# Nanobody design against an archaeal Toprim domain protein

Target, a Toprim domain-containing protein from Archaea: MTKSKMSSRELERAEYFIKFIDELKIENRDNDLLILVEGKNDILALRLLGFEGPIKPIKGKRLPDLIDEILLEYSRVLILSDWDVEGERLYKKIKFLLESYGIKVEDRYRKEIKSFAKKDVKDVEGLYVYVSGLKSKTRANI

Starting nanobody (VHH): QVQLVESGGGLVQAEGSLRLSCLVSGDDIAKSNLGWYRQAPGKQREFVARILPTGFIIYADSVRGRFTISKDNSKKTLYLQMGSLQPEDTAVYYCRLSNRRSYWGQGTQVTVSS

The two are predicted to dock like this:
């Protein structure tokens, strides 16, 4: 039994988001974009998606120590804490601290992931599952 | 195209001083992250000092109080004034500019003799 085909609109959305993730991977690899995630399993998830650049966990260190590490080496940061109430609070706190020193916090990617995936992605591990599912469905349409 | 050229390295006796310069072309340094890093033989490159776009300055603990980072936006030049030099400061010193990408200079050798 073959999978049902995606509509033309669904295919366009999937291809857009796959390309968006590919752009983010290039920024992380080539353009000094540090990605912060909550924990080590989120790092693994991004590596499985093909992210090759700098990724650091937020958990496992005191926040001031994490901020100090960032200040020594990085100028652009993407914060991918969970997309729930606690993750949004953590995002805002880290963003405020980094921006007070002049570190650029890239909001676009976090906002676009939430806008596109809505309730289907709550954390970075879920992002891996979501993107893998989109890639499988786009191949099935060929 | 962004280019960084370090100068001012050389041989100096312990307790001596040197001033490194980094001339930047192809970008505006006023709003850039600017820094000095160094690499001794057989070691990984390490952080020395940094100026953030807000003007906030950070030093590695090993150089705090002995080194001063500064810049001149009109001359597009980053500086490192190094005082009270010790043999452990011997390394190739690199300047770095970062915005969307990092750009590195070719490095300048600093050798501190006892």

The site centres on target residues L71 to R76, where a helix ends and a strand begins. Target Y101 and G102 lie on one flank, and E27, N31 and D32 on the other. In the starting binder, CDR2 and two framework residues cover the helix end and the Y101 flank, CDR1 touches target S75, and CDR3 faces the polar flank. Numbering is sequential along each chain and follows no antibody scheme.

All structures and binding effects here are computed estimates that would need confirming by experiment. Each trial edits the best design so far, called the template, and is judged against it.

Trial 1. With R50F/R100N on the binder, predicted affinity drops sharply. In the template, CDR2 residue R50 hydrogen-bonds to the backbone of target L71 and Y74, while R100 in CDR3 forms a salt bridge with target E27. Phenylalanine cannot donate those bonds and asparagine has no charge. Either loss could matter, but the variant cannot be placed reliably on the target.

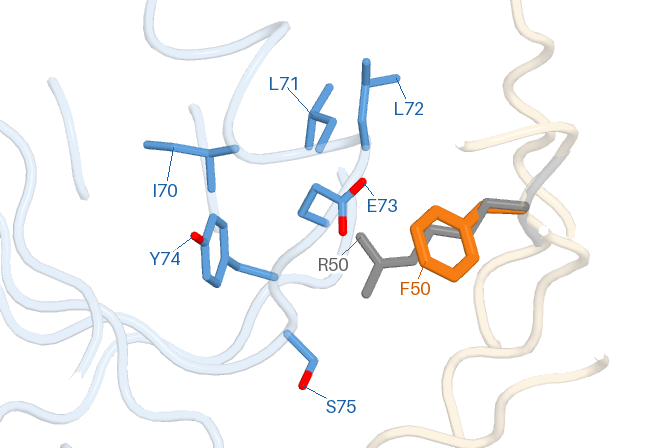
R50F is overlaid on the template's pose beside target I70 to S75, with the old side chain gray, the new one orange and target residues blue. In every panel, a dashed line is a polar contact in that particular model; the discussion ignores those that don't recur across predictions.

Trial 2. The predicted effect of R50K/R100S on binding is a large reduction. Lysine keeps the charge at position 50 but lacks the broad guanidinium group with which arginine spans two backbone sites. Serine gives up the salt bridge to target E27. The binding geometry is again uncertain, so neither edit can be singled out.

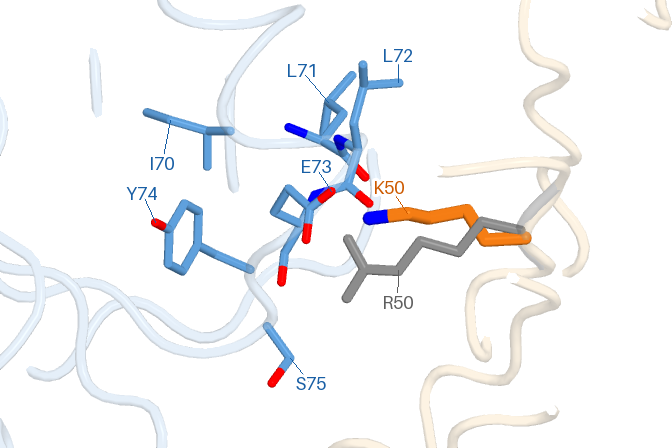
R50K is overlaid on the template's pose beside target I70 to S75.

Trial 3. P53V/F56T renders the binder more potent in the prediction, and both edits enter the template. In CDR2, P53 rests against target G102 and F56 against target Y101, whereas their replacements only graze those partners. Binder T54 gains packing against G102, and binder N33 loses its packing against target S75. Removing a rigid proline and a bulky ring may let the loop settle better, but the contacts alone do not explain the gain.

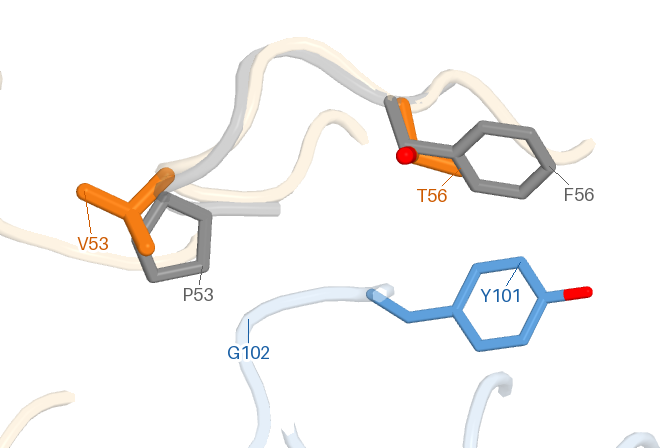
P53V/F56T is shown with target Y101 and G102.

Trial 4. When it comes to S32N/N33H, modelled binding gets better, and the pair is carried forward. Position 32 in CDR1 has no lasting target contact before or after. N33 hydrogen-bonds to target S75, while H33 packs against both S75 and G102 and bonds to the G102 backbone. Binder S98 picks up a hydrogen bond to S75, although binder T54, R100 and R101 each lose a contact. A histidine ring bridging two target loops is a plausible source of the gain, but it is not tested alone.

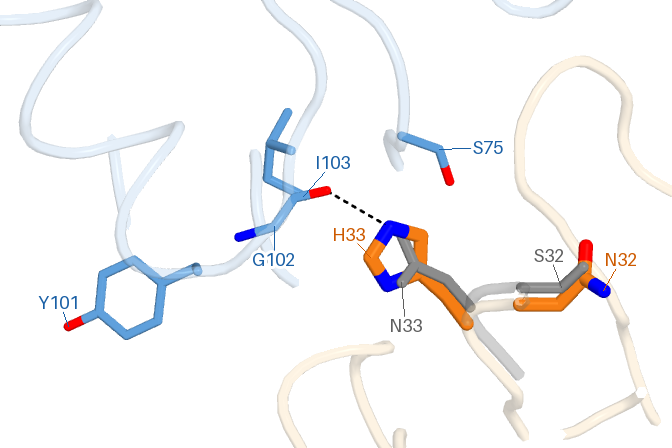
S32N/N33H is shown with target S75, Y101, G102 and I103.

Trial 5. Should the binder carry I58W/N99S, its affinity is expected to fall steeply. In CDR2, I58 sits against target L71, and tryptophan extends that contact to D68 and L72. Position 99 in CDR3 only brushes target S75 and R76 either way. Binder R50 and S98 both lose their hydrogen bonds to S75, which suggests that the large ring gains surface at the cost of the neighbouring polar fit.

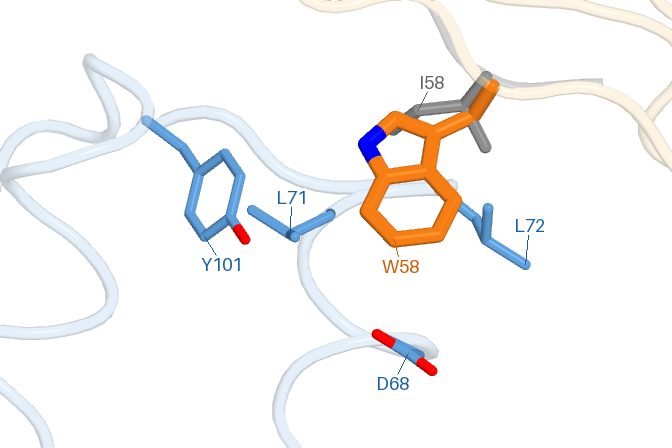
I58W is shown with target D68, L71, L72 and Y101.

Trial 6. With T54E/R100N on the binder, computed affinity is far below the template's. T54 packs against target Y101, and glutamate would put a charge into that contact. Asparagine relieves the charge repulsion between binder R100 and target R76, but also removes the salt bridge to E27. No dependable model of the complex emerges, so these explanations are tentative.

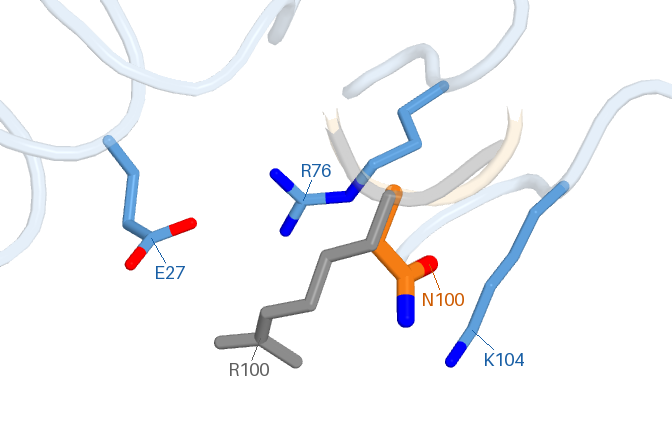
R100N is overlaid on the template's pose near target E27, R76 and K104.

Trial 7. The predicted effect of I58L/N99G/R100Y is an improvement, and all three edits join the template. L58 reaches target L72 as well as L71, while G99 stays as marginal as N99. Y100 trades the salt bridge for hydrogen bonds to target E27 and N31, packs against N31 and R76, and bonds to R76 through its own backbone. A neutral aromatic side chain with a hydroxyl probably suits this patch of mixed charge, though the wider leucine contact may contribute too.

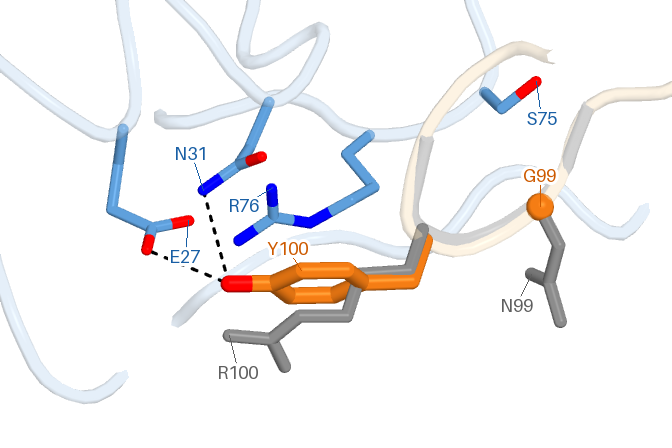
N99G/R100Y is shown with target E27, N31, S75 and R76.

Trial 8. T56L/R96N/R101T is predicted to render the binder much less potent. In CDR3, R96 forms a salt bridge with target D32 and bonds to the E73 backbone, while R101 bonds to and lies against target N31. Their shorter, neutral replacements probably cannot do the same. T56L also alters a contact with target Y101, and where the variant would sit is unresolved.

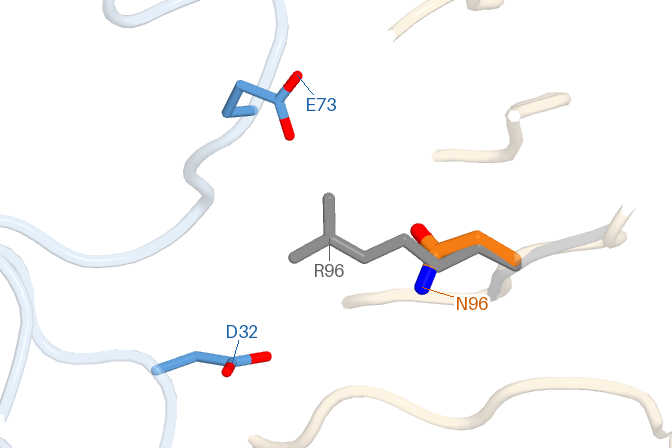
R96N is overlaid on the template's pose near target D32 and E73.

Trial 9. As for L52D/L58I/Y100G, modelled binding gets far worse. Binder L52 lies against target L71 and Y101, a nonpolar setting likely to disfavor aspartate. Glycine removes the ring and hydroxyl that engage target E27, N31 and R76, and L58I restores the starting residue. The variant's own contacts cannot be assigned with confidence.

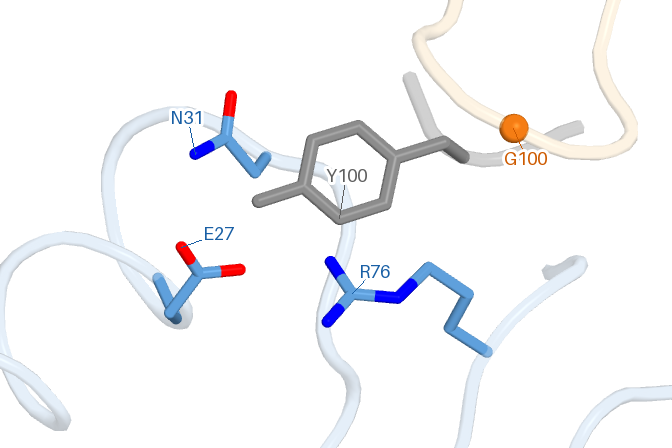
Y100G is overlaid on the template's pose near target E27, N31 and R76.

Trial 10. Should the binder carry R50Y/S102N, its predicted affinity falls a long way. In the template, R50 bonds to target S75 as well as the L71 and Y74 backbone, and S102 in CDR3 holds target D32 through both backbone and side chain. Tyrosine is unlikely to reproduce the arginine's network, and asparagine may fit poorly beside D32. The modelled placement is too uncertain to check either idea.

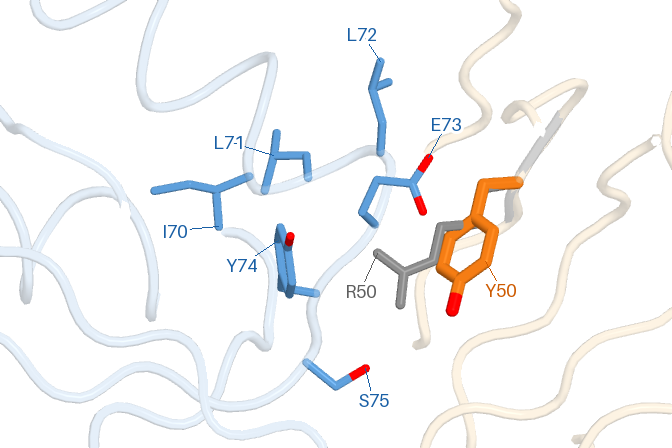
R50Y is overlaid on the template's pose beside target I70 to S75.

Trial 11. With R50K/Y100N on the binder, computed affinity decreases. Of the arginine's contacts, K50 keeps only the bond to the target L71 backbone. N100 bonds to target K104 in place of E27, N31 and R76. Binder G99 gains a backbone bond to target S75, but binder T54, T56 and S98 each lose a contact. As in trial 2, positive charge alone seems insufficient at position 50, although both trials also change position 100.

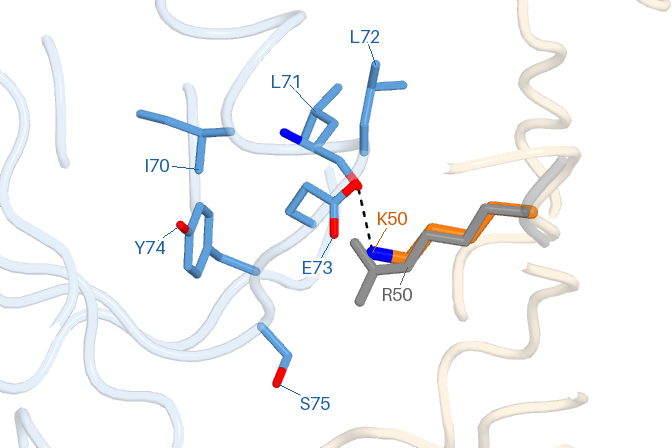
R50K is shown with target I70 to S75.

Trial 12. The modelled effect of H33N/Y100R, which restores two starting residues, is a reduction in binding. N33 bonds to target S75 and the G102 backbone but lacks the histidine's packing, and binder S98 loses its bond to S75. R100 regains the salt bridge to target E27, but leaves N31 and puts a positive charge near R76 again. The two rings, taken together, appear to be worth more than that salt bridge.

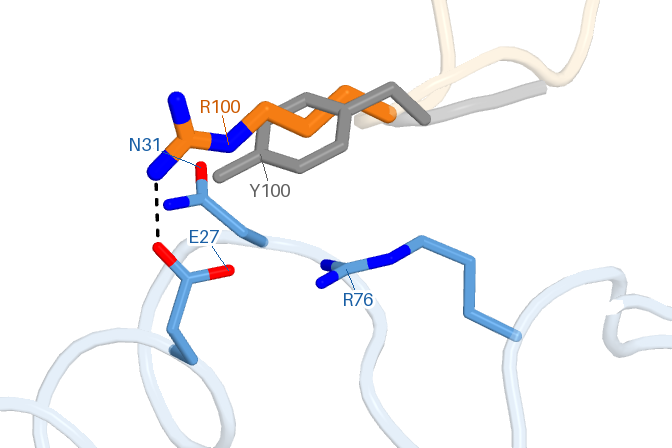
Y100R is shown with target E27, N31 and R76.

Trial 13. R50N/L52S/Y100S renders the binder far less potent in the prediction. Small polar residues replace the arginine at the target's helix end, the leucine against target L71 and Y101, and the tyrosine on the polar flank. They probably lack the reach and surface to maintain those contacts, and no well-defined complex is predicted.

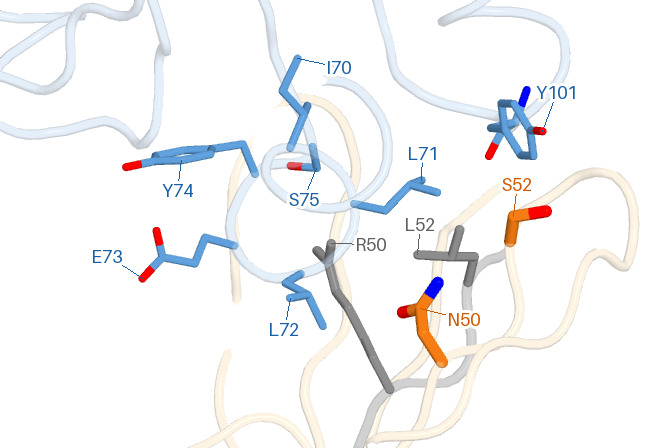
R50N/L52S is shown with target I70 to S75 and Y101.

Trial 14. When it comes to R50Y/R96Y/Y100I, predicted binding gets much worse. Both arginines donate hydrogen bonds to the target backbone around the helix end, and R96 also pairs with target D32. Tyrosine offers a single donor and no charge, while isoleucine at 100 has no hydroxyl for target E27 and N31. Bulk seems no substitute for these polar groups, though there is no trustworthy structure to inspect.

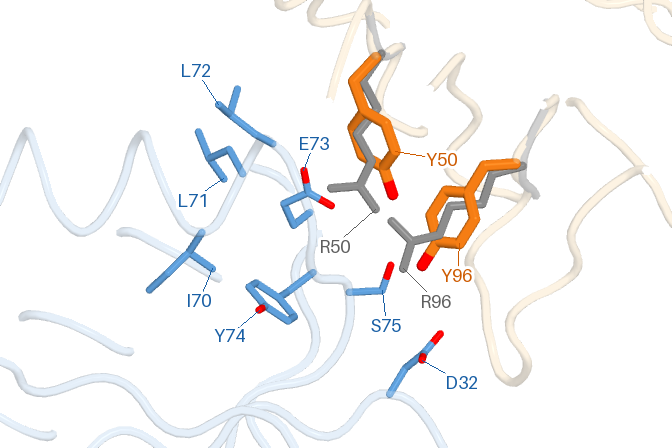
R50Y/R96Y is overlaid on the template's pose near target D32 and I70 to S75.

Trial 15. Should the binder carry S98L/Y100D, its affinity is expected to drop greatly. L98 loses the serine's hydrogen bond and merely skims target E73 and S75. D100 keeps the backbone bond to target R76 and forms a salt bridge with K104, but gives up the tyrosine's other contacts. Binder R50, T54 and R101 each lose a hydrogen bond too. The salt bridge, along with new contacts from binder R50 and G99, apparently cannot make up for these losses.

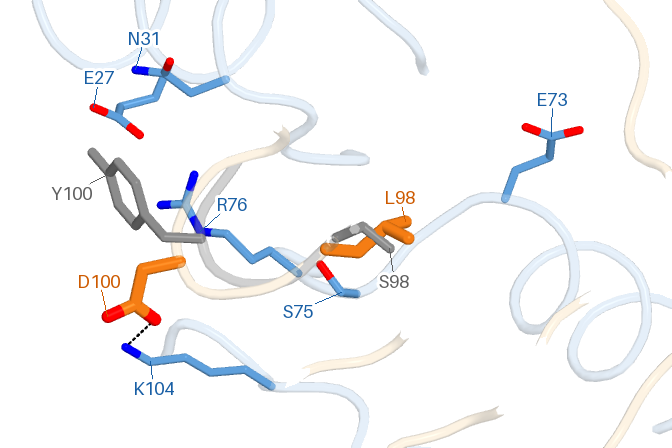
S98L/Y100D is shown with target E27, N31, E73, S75, R76 and K104.

Trial 16. With H33Q/R101Y/S102Y on the binder, predicted affinity is greatly decreased. Glutamine removes the ring that lies against target S75 and G102. The tyrosines replace residues that bond to target N31 and D32, and may crowd that edge, particularly in the space of a serine. This remains an inference, since the variant has no reliably modelled binding mode.

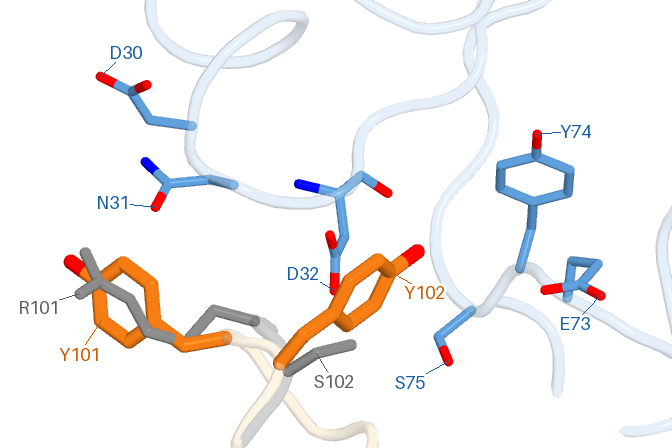
R101Y/S102Y is overlaid on the template's pose near target D30 to D32 and E73 to S75.

The best design overall is the one from trial 7, carrying S32N/N33H/P53V/F56T/I58L/N99G/R100Y. It is predicted to bind far better than the starting nanobody, and its interface is modelled with confidence.

Final nanobody: QVQLVESGGGLVQAEGSLRLSCLVSGDDIAKNHLGWYRQAPGKQREFVARILVTGTILYADSVRGRFTISKDNSKKTLYLQMGSLQPEDTAVYYCRLSGYRSYWGQGTQVTVSS

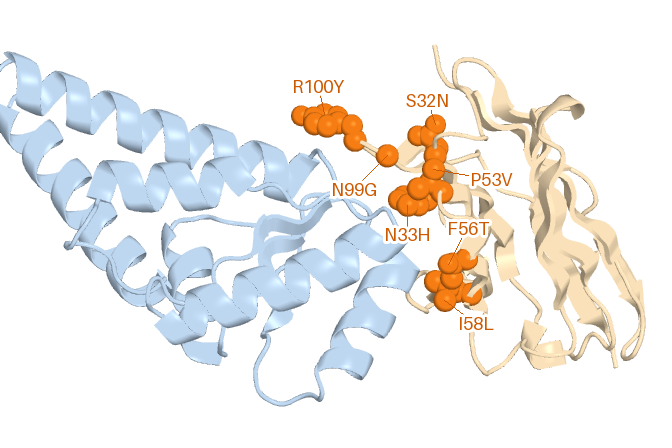
The whole final complex is shown with the target pale blue, the binder pale orange and the side chains that differ from the start as orange spheres.

At the centre of this site, the predictions favor arginines at binder positions 50 and 96. Both bond to the target backbone around the helix end, where carbonyl groups are typically exposed, and R96 also pairs with target D32. Around them, binder L52, L58 and framework F47 cover target L71 and L72, while framework Y37 bonds to the L72 backbone. Neither framework residue is varied in these trials.

On the flanks, the favored design puts compact V53, T54 and T56 against target Y101 and G102, with H33 spanning target S75 and G102 and S98 bonding to S75. Tyrosine at binder position 100 serves the target's E27, N31 and R76 patch, and binder R101 and S102 supply hydrogen bonds to N31 and D32.

The predictions disfavor variants that replace either central arginine, even with lysine at 50, or that put acidic residues at binder positions 52, 54 or 100. The same holds for extra bulk at 58, 98 or 102, and for small residues at 100. Every trial combines edits, so these preferences for individual positions are inferred from how the combinations fare.